Designing a minibinder against the outer-membrane lipoprotein carrier protein

The target is the outer-membrane lipoprotein carrier protein from Pseudomonadota: MGMLARLGGLCALILLHSWLPAAAQAESIAQFDRFFEEVLTFKARFTQTIFDENLVPLEESSGQLRISRPGRFRWDYDPPVEQAIVADGERMWVYDIDLEQVTIRKLTDALGTSPAAVLSSGGNPKKNYRVKDLGQQGKIGWVSLHSKEETAIFSEIQLGFERGTLRLIQLLDDLGQITRIVLSDVKENIAIGAEWFAFEVPEGVDIIDEAG

The starting binder is: SDKEKRRALMEFFKELFKNGIGFEDLKKAAKRARREGNEELYKLLSKIVRNAFDQGFGWGLYKSSDLLPS

In silico complex, binder last:
Amino acid sequence: MGMLARLGGLCALILLHSWLPAAAQAESIAQFDRFFEEVLTFKARFTQTIFDENLVPLEESSGQLRISRPGRFRWDYDPPVEQAIVADGERMWVYDIDLEQVTIRKLTDALGTSPAAVLSSGGNPKKNYRVKDLGQQGKIGWVSLHSKEETAIFSEIQLGFERGTLRLIQLLDDLGQITRIVLSDVKENIAIGAEWFAFEVPEGVDIIDEAG
Amino acid sequence: SDKEKRRALMEFFKELFKNGIGFEDLKKAAKRARREGNEELYKLLSKIVRNAFDQGFGWGLYKSSDLLPS
């Protein structure tokens, strides 16, 4: 009676402790949920690198990202790329400073081509995306998003969280191209002036209005 | 198809990069075409640049670098 009862108790404790590593996988999805439900403003530096299917770097850029939910964002690229992408919650402006051109789109039409539009959406992205907890790789907890729409350019978006903070974004397409965005100097839930999300087309700039 | 057009654009940009030609060179060519009154070439080059953004092909000029192990 005593030896079998003691072994049974010990086995139950061991099984409970062995099961605890599954909580780390849920932690990645918890960080994801916090980002979309509790982070209302977001400011960070970014470095963006595009790789081909053989992991050969094709392009590199950097800049500043600002988000204010719902649907407001601004990407300012550092020179020499000098481009700004601004969304006010309804429309998106892509301003190419060098070409003196602005392209105007409906924000909903831009979701397949702009990671900032996905990141800045209000509400739960699980409505429009299949979300999977990919677990941890090193210090980064990964979550993947697959669009429920078959026409999306990016077949998968991966978000990497470190200690509750979004640090990495990977965009994967169906041709094997990978865009990696590394975030630094992250600030959450700070005041960001509304003027950052308004765009006035400068004088003398060509307008390509695709918003209708 | 849109996927075939996207593949062609990706291969086109890969060839330009291999030859040291980046987005800034395409923008310079577009601006030159506009100055010279070649509206057709200006529109074409401008559309190529916009399509690169639409396809997730980023902005920036760089040459090959030692960024990732093969």
């Amino acid at each position: 009676m005593g030896m079998l009862a003691r072994l049974g108790g010990l086995c139950a404790l061991i099984l409970l402790h062995s099961w605890l590593p599954a909580a780390a996988q849920a932690e990645s999805i918890a960080q994801f949920d916090r980002f979309f439900e509790e982070v209302l403003t977001f400011k960070a530096r970014f470095t963006q690198t595009i790789f081909d299917e053989n992991l050969v770097p094709l392009e590199e850029s950097s800049g500043q990202l600002r988000i204010s939910r719902p649907g407001r964002f601004r990407w300012d690229y550092d020179p020499p790329v000098e481009q700004a992408i601004v969304a006010d919650g309804e429309r998106m402006w892509v301003y190419d400073i060098d070409l003196e051109q602005v392209t105007i789109r409906k924000l909903t039409d831009a979701l397949g081509t702009s990671p900032a539009a996905v990141l800045s959406s209000g509400g739960n992205p699980k409505k429009n995306y299949r979300v999977k907890d990919l677990g941890q790789q090193g210090k980064i907890g990964w979550v993947s998003l697959h669009s429920k729409e078959e026409t999306a350019i990016f077949s998968e978006i991966q978000l990497g969280f470190e200690r509750g903070t979004l640090r990495l974004i990977q965009l994967l397409d169906d041709l094997g191209q990978i865009t990696r965005i590394v975030l630094s100097d992250v600030k959450e839930n700070i005041a960001i002036g509304a003027e950052w999300f308004a765009f006035e087309v400068p004088e003398g700039v060509d307008i390509i209005d695709e918003a209708g | 198809s849109d996927k075939e057009k996207r593949r062609a654009l990706m291969e086109f940009f890969k060839e330009l990069f291999k030859n040291g030609i980046g987005f800034e060179d395409l923008k310079k060519a577009a601006k030159r075409a506009r100055r010279e009154g070649n509206e057709e070439l200006y529109k074409l080059l401008s559309k190529i640049v916009r399509n690169a953004f639409d396809q997730g092909f980023g902005w920036g000029l760089y040459k090959s670098s030692d960024l990732l192990p093969s």

All structures and binding effects described here are computed by a model rather than measured.

Problem: What does leucine in place of Phe53, in the binder's third helix, do?

Solution: Predicted affinity falls, so the starting design remains the template. Neither version is docked reliably, and no contact can explain the cost of losing the aromatic ring.

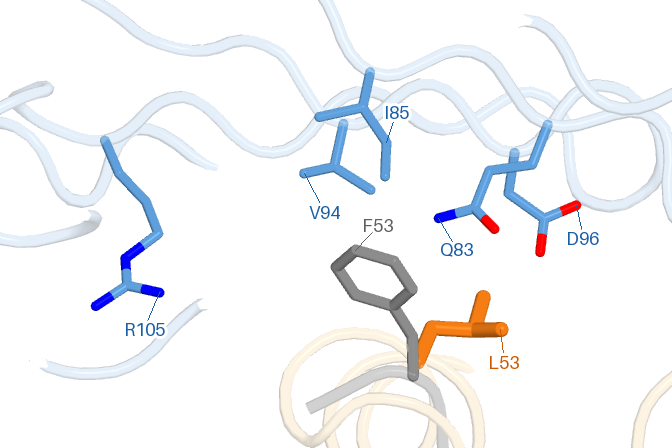
Leucine (orange) in place of Phe53 (gray), with target residues Gln83, Ile85, Val94, Asp96 and Arg105 in blue. In every panel, a dashed line is a polar contact in that particular model; only those that persist from model to model count as bonds in the text.

Problem: What about isoleucine in place of Gly58, in the loop after the binder's third helix?

Solution: Predicted binding is essentially unchanged, and glycine stays. With or without a branched side chain here, the binder's placement is uncertain.

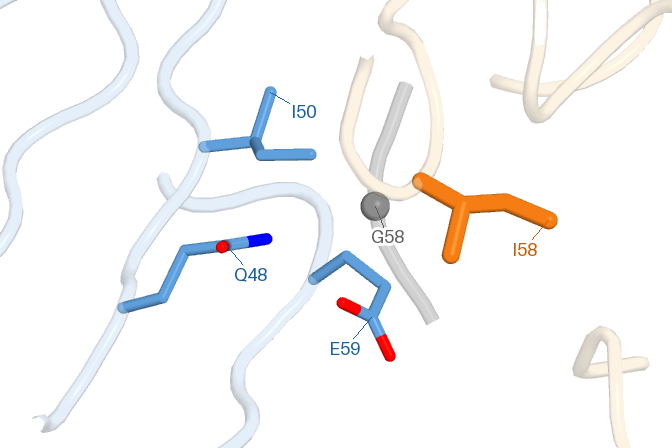
Isoleucine in place of Gly58, with target Gln48, Ile50 and Glu59.

Problem: How does tyrosine in place of Trp59, in the same loop, fare?

Solution: There is no clear predicted gain or loss, and the template keeps tryptophan. Neither ring gives a dependable complex, so this says little about which suits the target.

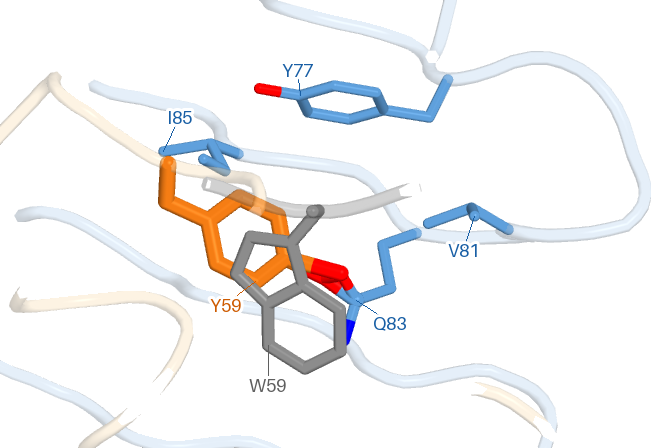
Tyrosine in place of Trp59, with the old binder overlaid on the new pose beside target Tyr77, Val81, Gln83 and Ile85.

Problem: What follows from leucine in place of Ser46, in the binder's third helix?

Solution: Predicted binding is reduced, and the mutation is dropped. A small hydroxyl side chain becomes a larger nonpolar one, but both poses are too uncertain to show why that matters.

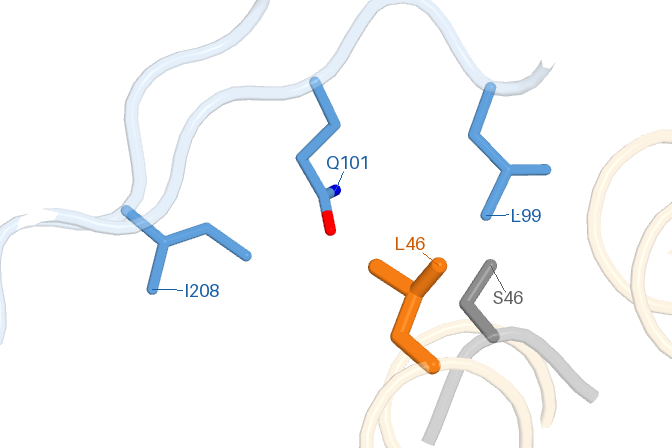
Leucine in place of Ser46, with target Leu99, Gln101 and Ile208.

Problem: What is the effect of lysine in place of Glu24, in the binder's second helix?

Solution: Predicted affinity stays about level. Reversing the charge leaves the binder without a settled position on the target, and glutamate is retained.

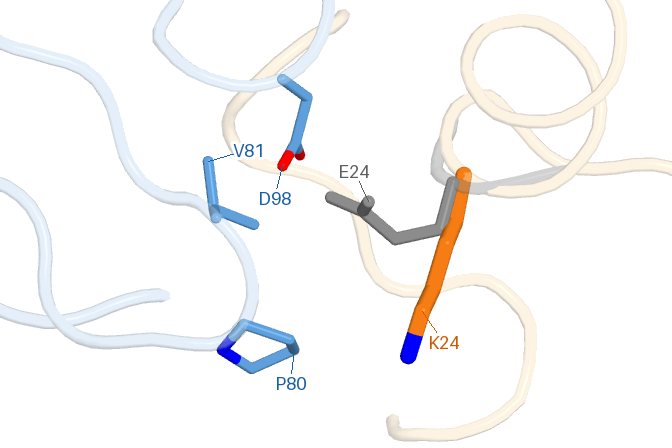
Lysine in place of Glu24, with target Pro80, Val81 and Asp98.

Problem: What happens with isoleucine in place of Gly56, in the binder's third helix?

Solution: Predicted affinity rises sharply, and this variant becomes the template. The binder now takes a well-defined pose, with its Ile56 resting against target Glu59. Isoleucine offers a nonpolar surface that can lie along the glutamate's carbon stem, and it is less flexible in a helix than glycine. Either property could help seat the binder.

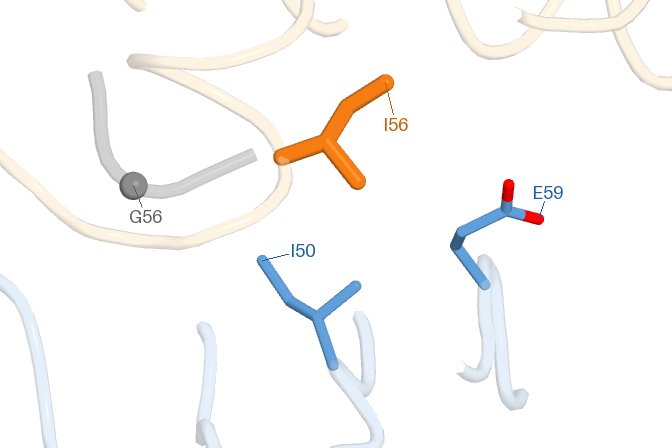
Isoleucine in place of Gly56, with the old binder overlaid on the new pose beside target Ile50 and Glu59.

Problem: What does tyrosine in place of Met10, in the binder's first helix, do?

Solution: It brings a large predicted loss, so methionine stays. The binder's Met10 lies against target Gln177, whereas the tyrosine variant cannot be placed reliably. A slender, flexible side chain may fit where a rigid ring does not.

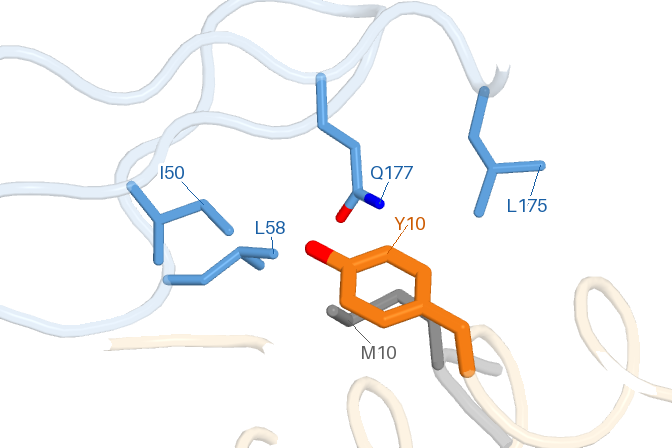
Tyrosine in place of Met10, with the variant overlaid on the earlier pose beside target Ile50, Leu58, Leu175 and Gln177.

Problem: How does glutamine in place of Glu24, in the binder's second helix, fare?

Solution: Predicted binding is about the same, and the template keeps glutamate. Both side chains touch target Pro80, and the glutamine amide adds a hydrogen bond to its backbone. Elsewhere, binder Met10 leaves target Gln177 and binder Phe53 leaves target Val81, which may offset the new bond.

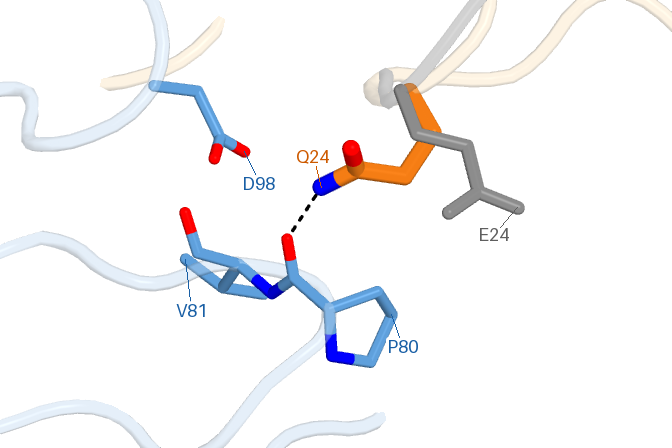
Glutamine in place of Glu24, with target Pro80, Val81 and Asp98.

Problem: What about valine in place of Leu61, in the binder's loop after the third helix?

Solution: Predicted binding is improved, and valine is carried forward. Leucine touches target Met92 and Arg105, with a backbone hydrogen bond to the arginine. Valine gives up that bond and sits against target Arg105, Asp109 and Ala110.

Other binder residues shift too. Trp59 takes over the contact with target Met92, Met10 moves from target Gln177 to Leu175, and Lys18 forms a salt bridge with target Asp52. Binder Tyr42 loses its hydrogen bond to target Asp206, and binder Ile56 parts from target Glu59. The shorter side chain may let the interface settle more favorably as a whole.

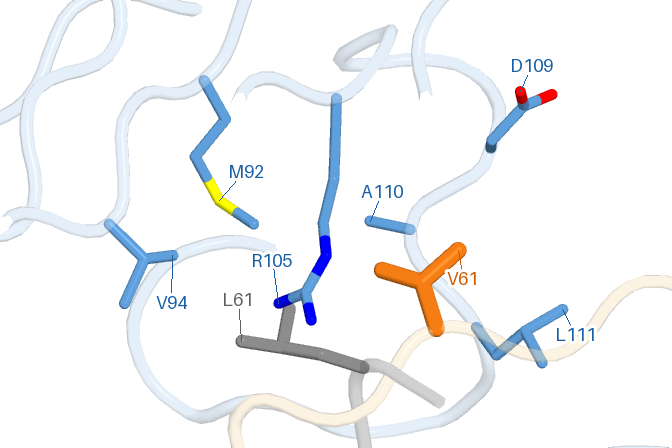
Valine in place of Leu61, with target Met92, Arg105, Asp109 and Ala110.

Problem: What follows from phenylalanine in place of Trp59, in the same loop?

Solution: Predicted affinity falls steeply, and tryptophan is retained. It nestles among target Phe73, Trp75, Ile85, Met92 and Ala116, hydrogen bonding to target Tyr77 through its side chain and to target Arg105 through its backbone. Phenylalanine touches target Trp75, Tyr77, Ile85 and Ala116, but misses Phe73, Met92 and both bonds. Contacts along the binder's second helix also rearrange.

In this pose, the pocket appears to need both the breadth of the indole ring and its NH donor. The earlier neutral result with tyrosine comes from a template with no settled pose to lose.

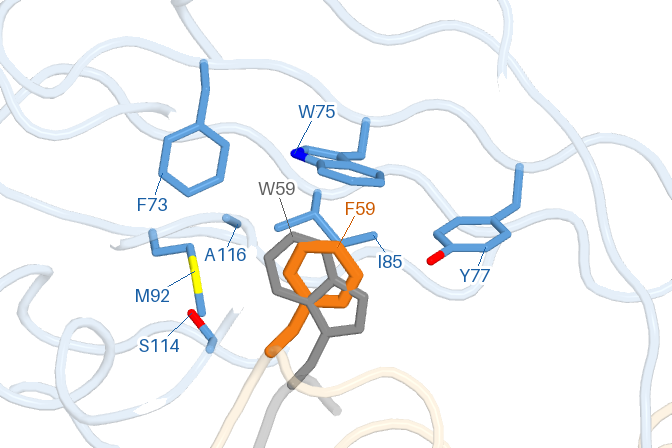
Phenylalanine in place of Trp59, with target Phe73, Trp75, Tyr77, Ile85, Met92 and Ala116.

Problem: What happens with proline in place of Phe57, at the end of the binder's third helix?

Solution: The predicted loss is large, and the template stands. Phenylalanine fits against target Ile50, Glu59, Tyr77 and Val81, while the proline variant has no dependable pose. Proline removes both the aromatic ring and the backbone NH, so it probably sacrifices packing and may distort the helix.

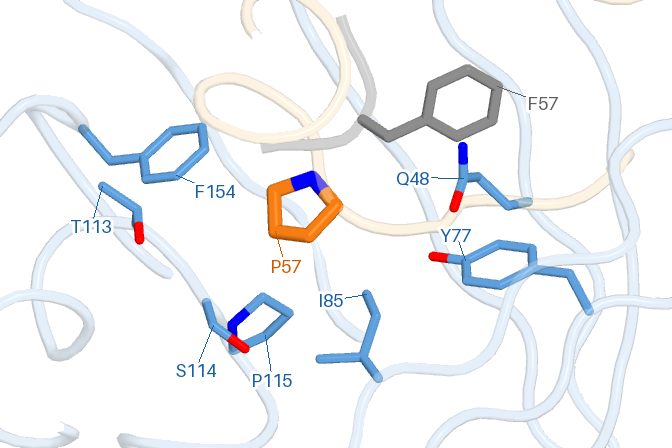
Proline in place of Phe57, with target Gln48, Tyr77, Ile85, Ser114 and Pro115.

Problem: What is the effect of tyrosine in place of the binder's Phe57?

Solution: Predicted binding is reduced, so phenylalanine stays. Tyrosine keeps the same neighbors, reaches target Gln48 and hydrogen bonds to target Glu59. Binder Arg34 also gains a salt bridge to target Asp206. However, binder Phe17, Lys18 and Ala30 lose their respective contacts with target Glu59, Asp52 and Leu99. Accommodating the hydroxyl may cost more than its bond returns.

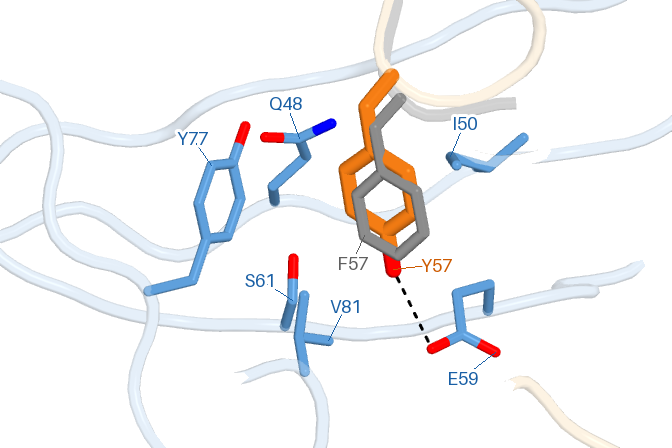
Tyrosine in place of Phe57, with target Gln48, Ile50, Glu59, Tyr77 and Val81.

Problem: How does serine in place of the binder's Phe57 fare?

Solution: Predicted affinity falls a long way, and the mutation is discarded. Serine only grazes target Gln48, Tyr77 and Pro115, and the ring's snug packing is gone. Contacts elsewhere are traded: binder Ile56 gains a backbone hydrogen bond to target Gln48, for example, while binder Lys18 loses its salt bridge. Together, the variants at this position suggest a site suited to a large, wholly nonpolar ring.

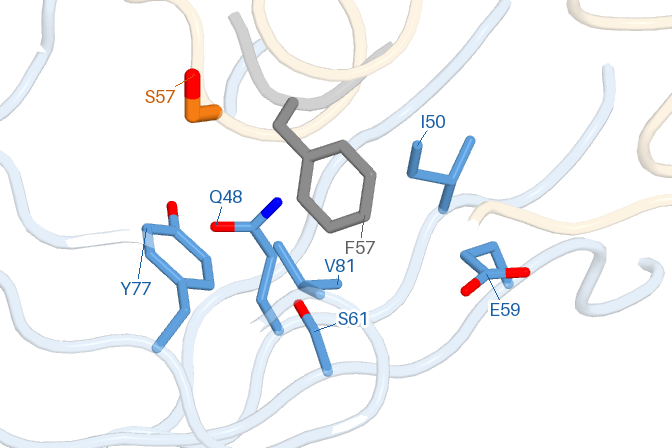
Serine in place of Phe57, with target Gln48, Ile50, Glu59, Tyr77 and Val81.

Problem: What does arginine in place of Phe17, in the binder's first helix, do?

Solution: It gives a predicted gain and joins the template. Phenylalanine simply leans on target Leu58 and Glu59. Arginine still lies against that leucine, but also hydrogen bonds to its backbone and forms a salt bridge with the glutamate. A long carbon chain with a positive tip seems well matched to this partly nonpolar, partly acidic patch.

Elsewhere, binder Phe23 gains a backbone hydrogen bond to target Glu59, and binder Met10 exchanges target Leu175 for Leu58 and Gln177. Binder Lys14 and Lys18 lose their respective contacts with target Leu58 and Asp52.

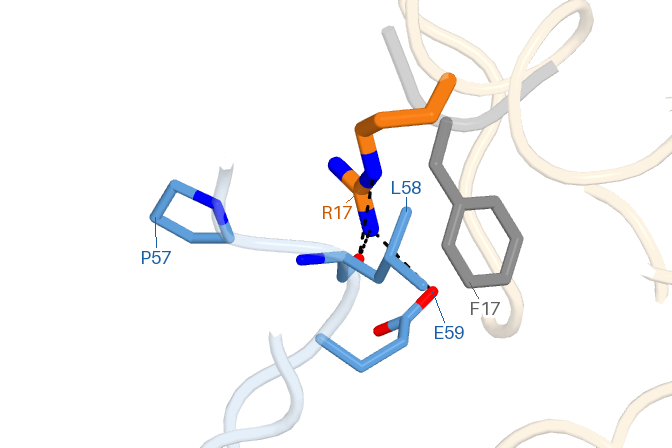
Arginine in place of Phe17, with target Pro57, Leu58 and Glu59.

Problem: What about glycine in place of the binder's new Arg17?

Solution: Predicted affinity falls, and arginine stays. Glycine makes no lasting contact with the target, giving up the salt bridge, hydrogen bond and packing together. This supports a direct role for the arginine side chain, though glycine may also loosen the helix.

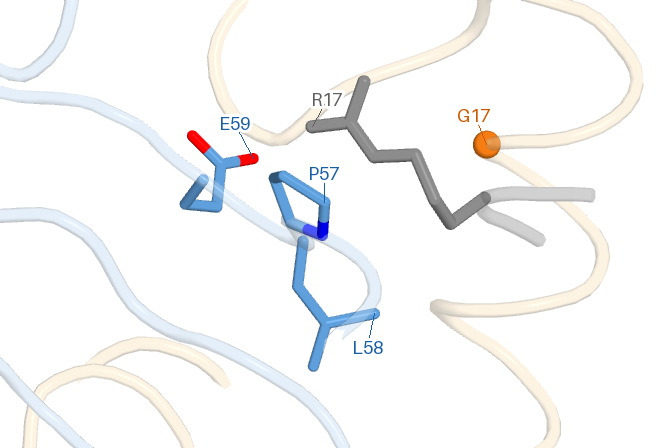
Glycine in place of Arg17, with target Pro57, Leu58 and Glu59.

Problem: What happens with methionine in place of Ala30, in the binder's second helix?

Solution: Predicted binding is greatly reduced, and alanine is kept. Its methyl group meets target Leu99, whereas the methionine variant no longer docks in a defined way. The helix probably runs too close to the target here to admit a long side chain.

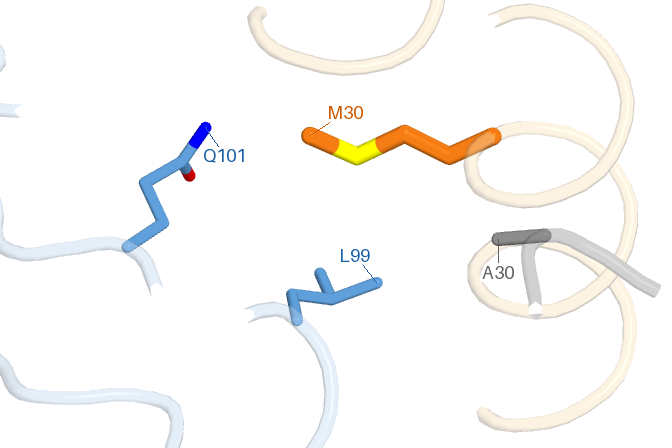
Methionine in place of Ala30, with target Leu99 and Gln101.

The best design overall carries isoleucine in place of Gly56, valine in place of Leu61 and arginine in place of Phe17. Its interface is modelled with confidence, and its predicted binding is greatly improved over the start. Its sequence is: SDKEKRRALMEFFKELRKNGIGFEDLKKAAKRARREGNEELYKLLSKIVRNAFDQIFGWGVYKSSDLLPS

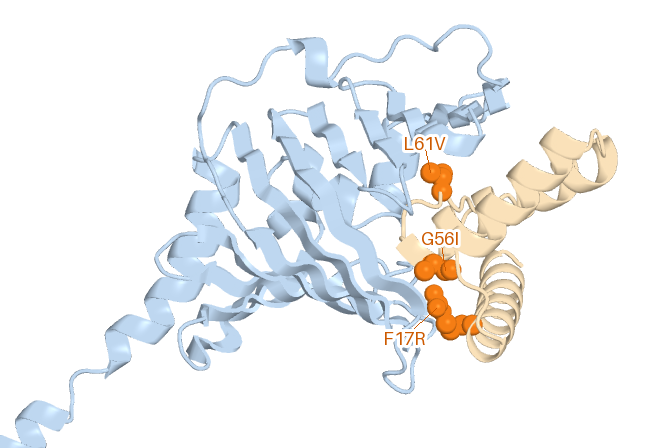
The whole final complex, with the target pale blue, the binder pale orange and side chains that differ from the start as orange spheres.

The predictions favor a binder anchored by the end of its third helix and the following loop. That means isoleucine rather than glycine at position 56, against target Ile50 and Glu59, and phenylalanine at 57, which also reaches target Tyr77 and Val81. Tryptophan at 59 fills the aromatic pocket and donates a hydrogen bond to target Tyr77, while compact valine is preferred to leucine at 61. On the other helices, the predictions favor arginine at 17 opposite target Glu59, flexible methionine at 10 and small alanine at 30 against target Leu99.

They also favor keeping binder Phe53, which in the final complex lies among target Tyr77, Val81, Gln83, Ile85 and Val94, and binder Ser46, which hydrogen bonds to target Gln101. The changes to avoid, by these predictions, are leucine at either of those positions, tyrosine at 10, glycine at 17, a long side chain at 30, phenylalanine at 59, and removing or hydroxylating the ring at 57. An added hydrogen bond, as at 24 or 57, need not raise predicted affinity when other contacts are lost along with it.